# Reshaping a minibinder against an MbtH-like protein

A tryptophan set in a loop, with a methionine close by, is the landmark of the binding site on this bacterial MbtH-like domain-containing protein. The site also takes in strands, a helix and further loops, mixing nonpolar surface with charged side chains. All structures and outcomes described here come from computation, not from laboratory measurement.

Target sequence: MSGFLSDDETYPCRVVVNDEEQYSLWPLDRDVPDGWRDGGFQGPRRDCLAYIDETWVDMRPKSVRTS

Starting minibinder, 94 residues: PSPHEREAARYRRKLERLARIAERASPEQMVLLAIYFRSLVLIAKRKGDLSKKELRKLIEEFVGVVERRASKEFIEGDERLKETLELLKRIAAQ

Predicted complex (target, then binder):
Amino acid sequence: MSGFLSDDETYPCRVVVNDEEQYSLWPLDRDVPDGWRDGGFQGPRRDCLAYIDETWVDMRPKSVRTS
Amino acid sequence: PSPHEREAARYRRKLERLARIAERASPEQMVLLAIYFRSLVLIAKRKGDLSKKELRKLIEEFVGVVERRASKEFIEGDERLKETLELLKRIAAQ
């Protein structure tokens, strides 16, 4: 975890997403945690964060968006 | 508003929204939400987009939600969440 928890912009990551359509990032070389799945992008941390910024625009919970 | 002001407002909104998301998240979801929150804080701090006072307020709100919603036993047992919260608290104390 130490390299992943650093602020290294080049650290290899994967974008992950859950069933509420919420996003985060995860080390590329580790299994995705339970409750999360591949979010459609992998690359340096900087690029994963940019992908999330462009993709997760409406950050309201999925359940609230339809109320 | 200037490009800098728009960027600052964008980070502030994201950090505020993550705290609200955490209010309804499971402990397992909170771990990865906290990781993302930490990443945004580090970016905003490095760019100088948000003042130290603003970052502290936003951090304290998010950490407060996590500590209220997740048990102490869960936080202590999850190294990723524990280390993330410890880093956030150090930033808030600066």

Helix 1 of the binder lies against the landmark pair, the target's W56 and M59. Helix 2 crosses the target's strand at S24 and W26, and helix 5 sits by its N-terminus. Each step alters the binder and is compared with the baseline, the best design up to that point.

## 1. R80D

R80D raises predicted affinity and enters the baseline. The arginine in helix 5 rests against the target's M1 and W26, whereas aspartate forms a salt bridge with the target's R30. The gain may come from this pairing, from removing a positive charge near R30, or from both.

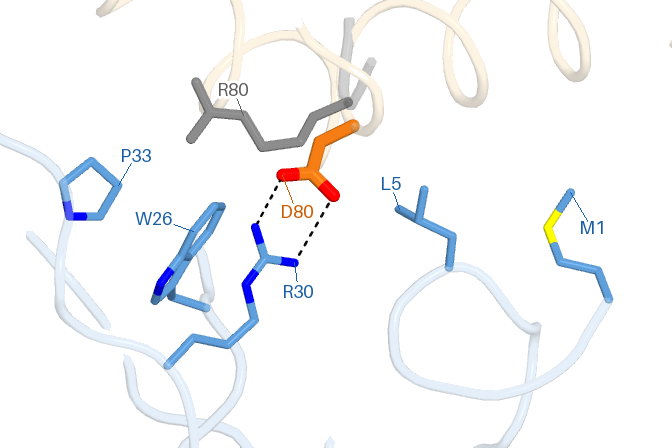
R80D, with the old side chain gray, the new one orange, and target residues including M1, W26 and R30 blue. Throughout, dashed lines are the polar contacts of just the one model drawn; the text counts only contacts that most of the models share.

## 2. D80E

With D80E, predicted affinity is about the same. Glutamate keeps the salt bridge to the target's R30, and its longer chain also meets target residues L5 and W26. The added contact brings no clear benefit, so aspartate stays.

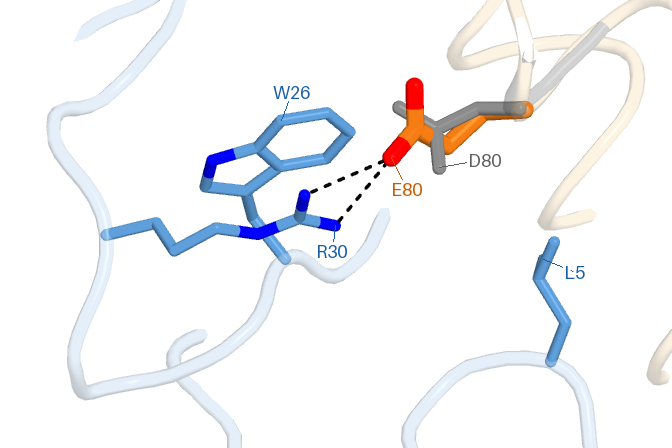
D80E beside the target's L5, W26 and R30.

## 3. Y36E

Predicted affinity is far lower after Y36E, and the change is dropped. The tyrosine in helix 2 nestles among the target's S24, L49, I52 and W56. With glutamate, the binder cannot be placed reliably. A likely reason is that this largely nonpolar pocket suits an aromatic ring and makes burying a charge costly.

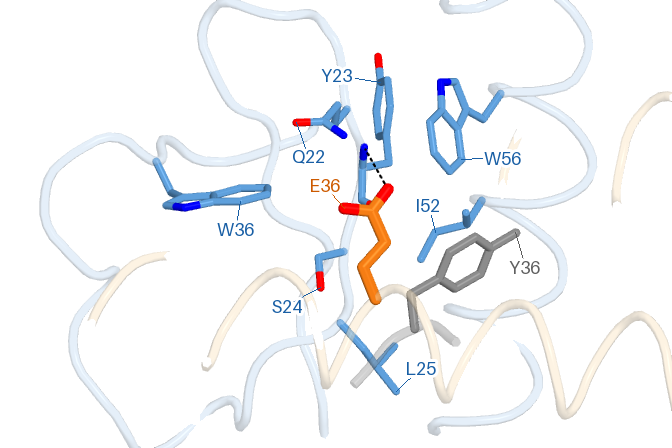
Y36E among target residues including S24, I52 and W56.

## 4. R90I

R90I leaves predicted affinity essentially unchanged. The arginine in helix 5 only grazes the target's M1, and isoleucine finds no lasting partner. The position appears peripheral, and the baseline keeps arginine.

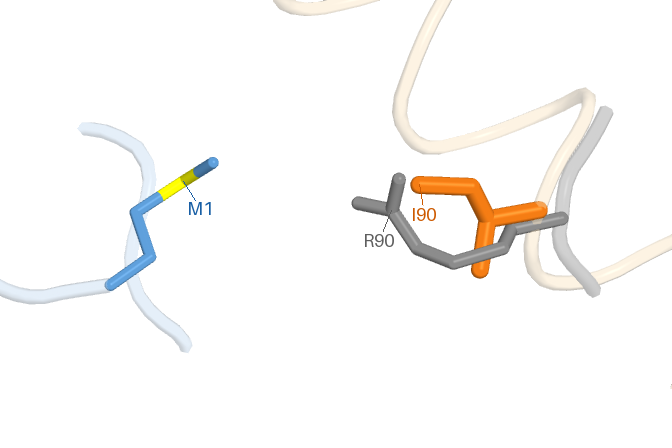
R90I with the target's M1.

## 5. R17L

R17L makes little difference to predicted affinity and is not kept. Both side chains lean on the target's M59 from helix 1, suggesting that leucine can stand in for arginine's hydrocarbon stem. The binder's L42 also gains contact with the target's D7, to no evident effect.

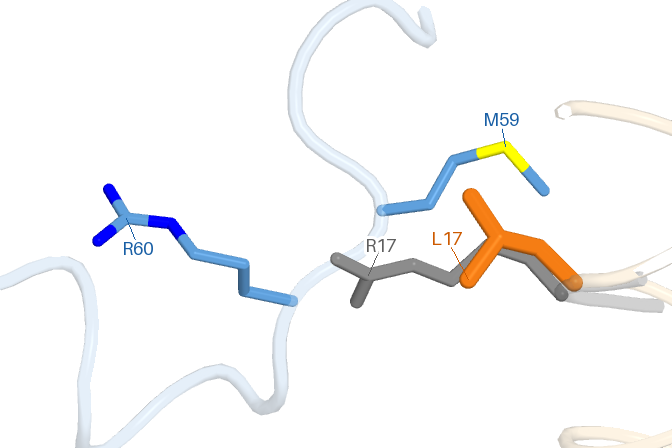
R17L near the target's M59 and R60.

## 6. I21L

Predicted affinity holds steady with I21L. Leucine preserves this helix 1 position's contact with the target's W56 and also reaches the target's P61. The two isomers seem to cover the tryptophan about equally well, and isoleucine remains.

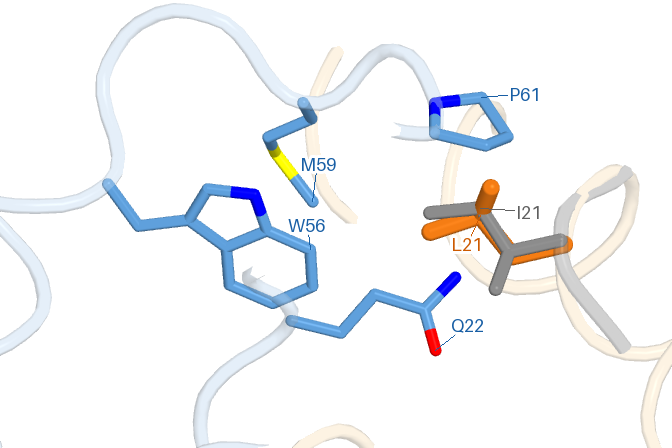
I21L with target residues Q22, W56, M59 and P61.

## 7. R38Y

After R38Y, predicted affinity is level with the baseline, which stays as it is. The arginine in helix 2 hydrogen-bonds to the backbone of the target's L5 and S6, but lies near the like charge of the target's R45. Tyrosine removes that charge and keeps the L5 bond while losing the S6 bond, and the binder's L87 gains contact with L5. These gains and losses may cancel.

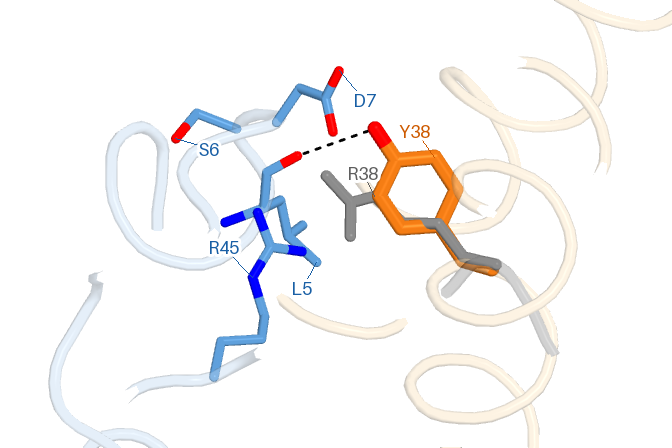
R38Y alongside the target's L5, S6, D7 and R45.

## 8. L32Q and Y36V

Together, L32Q and Y36V give far lower predicted affinity, and neither is kept. The binder's L32 makes a backbone hydrogen bond to the target's S24 and fits against its W26, P33 and W36; glutamine retains only W36. Valine at position 36 touches the target's W36 and W56 but gives up S24, L49 and I52.

The binder shifts, and despite some new hydrogen bonds, its K14, R17 and L18 lose their respective contacts with the target's D53, M59 and W56. The original pair probably helps seat the binder, although the damage cannot be divided between the changes.

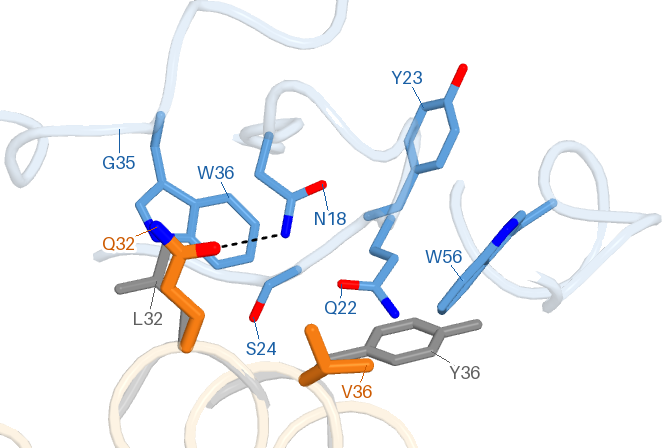
L32Q and Y36V, with the old binder overlaid on the new pose, near target residues including S24, W36 and W56.

## 9. L33V and D80S

Combining L33V with D80S leaves predicted affinity about where it was, so the baseline stands. L33 in helix 2 only brushes the target's Q22, W36 and W56, and valine makes no stable contact. Serine loses the salt bridge to the target's R30, while the binder's Q29 gains a hydrogen bond to the target's G35 backbone. Either something compensates for the lost bridge, or the benefit in step 1 comes mostly from removing arginine.

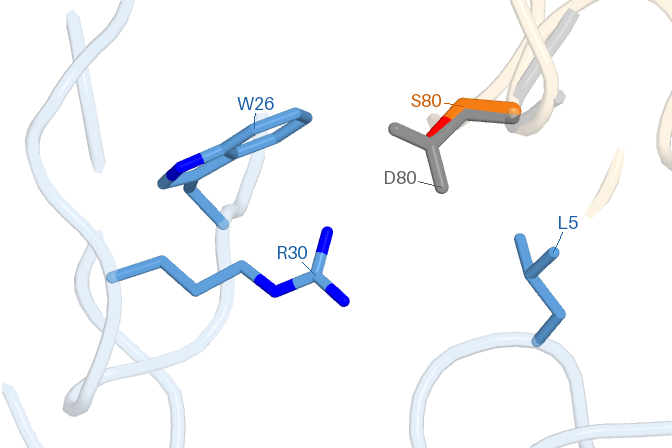
D80S near the target's L5, W26 and R30.

## 10. A22V and L55I

A22V and L55I have no clear joint effect on predicted affinity and are set aside. These positions, in helices 1 and 3, make no sustained contact with the target before or after. The binder's I35 loses touch with the target's L25, apparently at little cost.

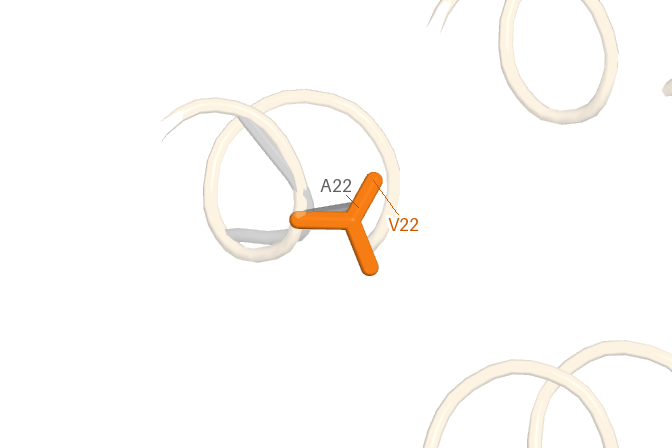
A22V, with no target residue near enough to draw.

## 11. I21H

Predicted affinity is much the same with I21H. Histidine stays against the target's W56, reaches its P61, and hydrogen-bonds to its Q22 and the backbone of its M59. The new bonds may only repay the cost of taking polar groups out of water. Isoleucine is retained.

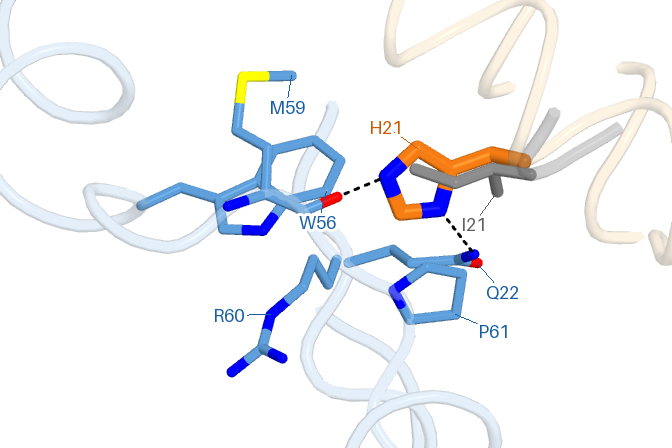
I21H among target residues including Q22, W56, M59 and P61.

## 12. R10N

R10N yields similar predicted affinity and is not carried forward. Asparagine gives up the salt bridge from this helix 1 position to the target's D53. The binder's K14 also pairs with D53, which may make the arginine dispensable.

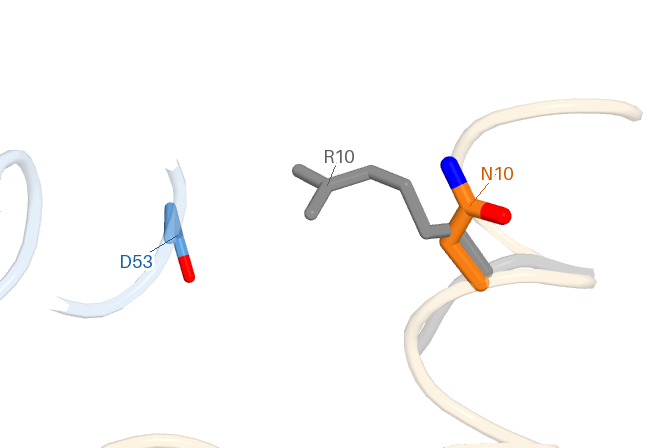
R10N and the target's D53.

## 13. L33W and I35M

Predicted affinity falls sharply with L33W and I35M, and both are discarded. Tryptophan presses against the target's Q22, W36 and W56 and hydrogen-bonds to its Y23 backbone. Methionine keeps isoleucine's contacts with the target's F4 and W26 but not L25.

Meanwhile, the binder's L18 loses the target's W56, and the binder's Y36 loses the target's S24. The bulky tryptophan may wedge its neighbours away, but methionine could also be responsible.

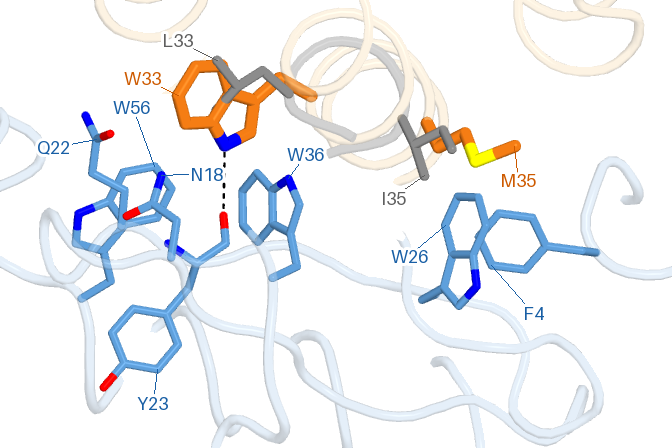
L33W and I35M with target residues including F4, Q22, W26, W36 and W56.

## 14. L33H

L33H gives higher predicted affinity and joins R80D in the baseline. Where leucine merely skims the surface, histidine hydrogen-bonds to the target's Q22 and lies against its W36. The binder's Q29 also gains a bond to the target's G35 backbone, though that appears in step 9 without a net benefit. A compact polar ring plausibly suits a spot bordered by an amide and an aromatic side chain.

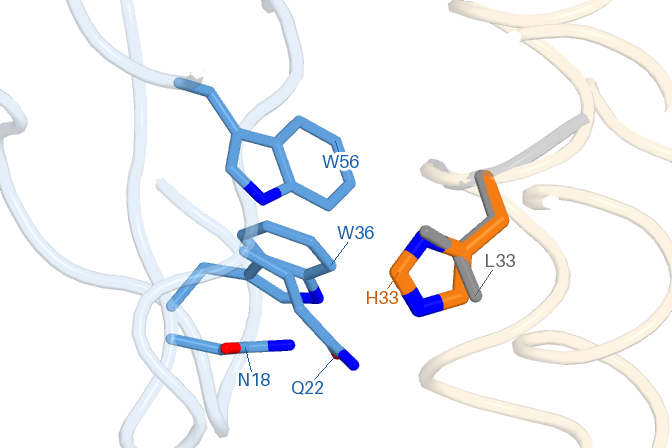
L33H beside the target's N18, Q22, W36 and W56.

## 15. H33M and Y36L

The pair H33M and Y36L lowers predicted affinity, so the baseline is unchanged. Methionine still touches the target's W36 but loses the bond to its Q22. Leucine reaches only W56 in the target pocket that tyrosine fills, and the binder's Q29 loses its bonds to the target's N18 and G35. Either change could explain the decline; nonpolar character alone seems insufficient for this pair of positions.

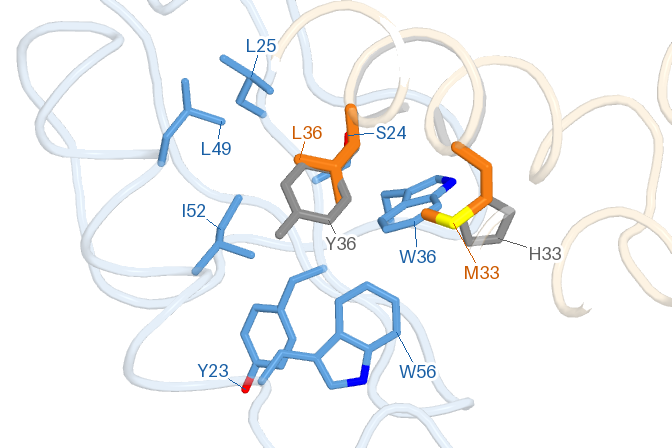
H33M and Y36L near target residues including S24, W36, L49, I52 and W56.

## 16. R46A

R46A hardly moves predicted affinity and is not adopted. Alanine removes the salt bridge from helix 2 to the target's E9. As in step 12, an ion pair appears to contribute little, perhaps because water serves the separated charges nearly as well.

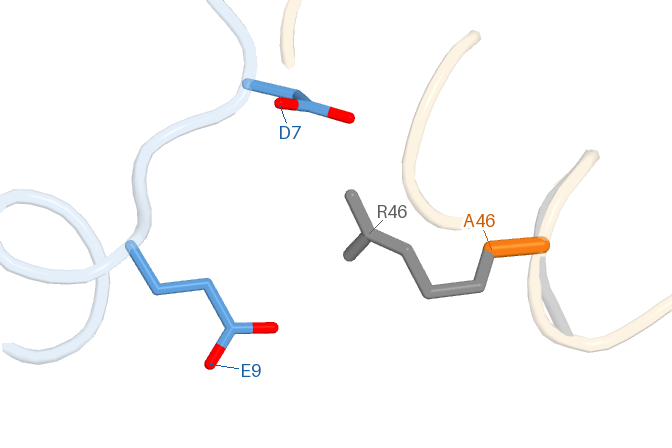
R46A with the target's D7 and E9.

## 17. T84V

With T84V, predicted affinity remains comparable. Valine turns threonine's glancing contact with the target's L5 into closer packing. This small nonpolar addition from helix 5 seems too modest to matter, and threonine stays.

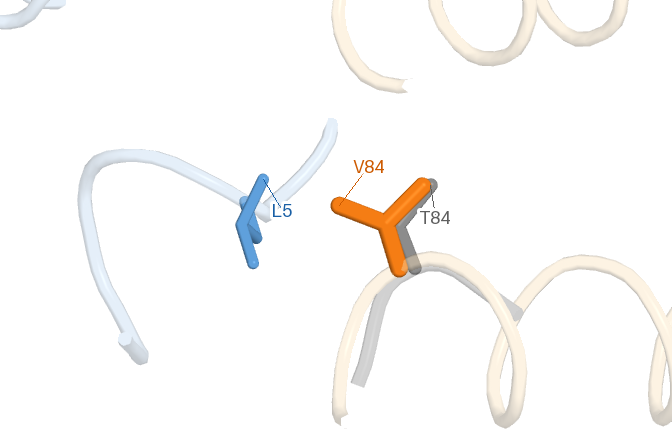
T84V next to the target's L5.

## 18. S39E and L87Q

Predicted affinity is higher with S39E and L87Q, and both enter the baseline. Serine in helix 2 touches only the target's L49, while glutamate also reaches its L25 and forms a salt bridge with its R45. In helix 5, glutamine replaces a leucine that has no regular partner and hydrogen-bonds to the target's L5 backbone.

The binder's I35 and R46 lose their respective contacts with the target's L25 and E9. The new interactions presumably outweigh these losses, but neither change is tested alone.

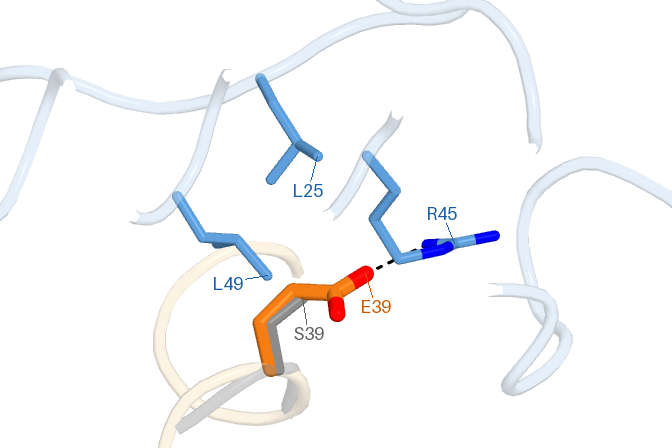
S39E with the target's L25, R45 and L49.

## The resulting design

The best design carries R80D, L33H, S39E and L87Q. Its predicted affinity is far higher than that of the start, and its interface is modelled with confidence.

Final sequence: PSPHEREAARYRRKLERLARIAERASPEQMVLHAIYFRELVLIAKRKGDLSKKELRKLIEEFVGVVERRASKEFIEGDEDLKETLEQLKRIAAQ

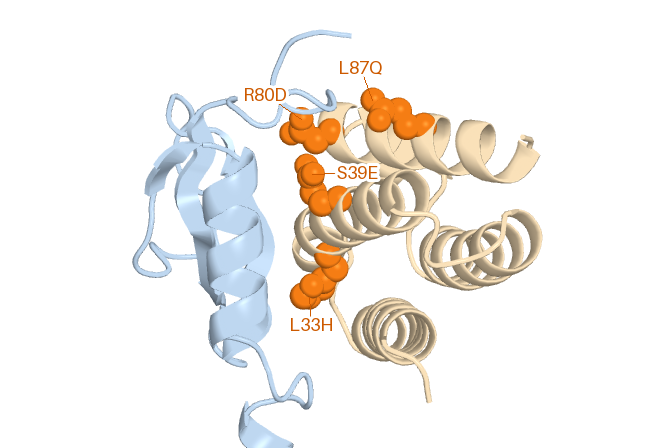
The whole final complex, with the target pale blue, the binder pale orange, and side chains that differ from the start as orange spheres.

## What this target wants from a binder

The predictions favor a nonpolar core on helix 2. The binder's Y36 fills the pocket formed by the target's S24, L49, I52 and W56, while the binder's L32 and I35 cover the target's W26. The evidence is most direct for Y36, since the other two change only in pairs. Helix 1 covers the target's W56 and M59 and tolerates substitutions at positions 17 and 21.

Around this core, the predictions favor matched polar side chains: histidine at 33 facing the target's Q22, and glutamate at 39 together with glutamine at 87, facing its R45 and L5 backbone. At position 80, near the target's R30, they prefer an acidic residue to arginine, though serine may also serve.

They disfavor glutamate at 36, the combinations that shrink that tyrosine while replacing L32 or H33, and tryptophan at 33 paired with methionine at 35. The salt bridges from the binder's R10 and R46 each appear dispensable, and extra contacts alone often leave predicted affinity unchanged.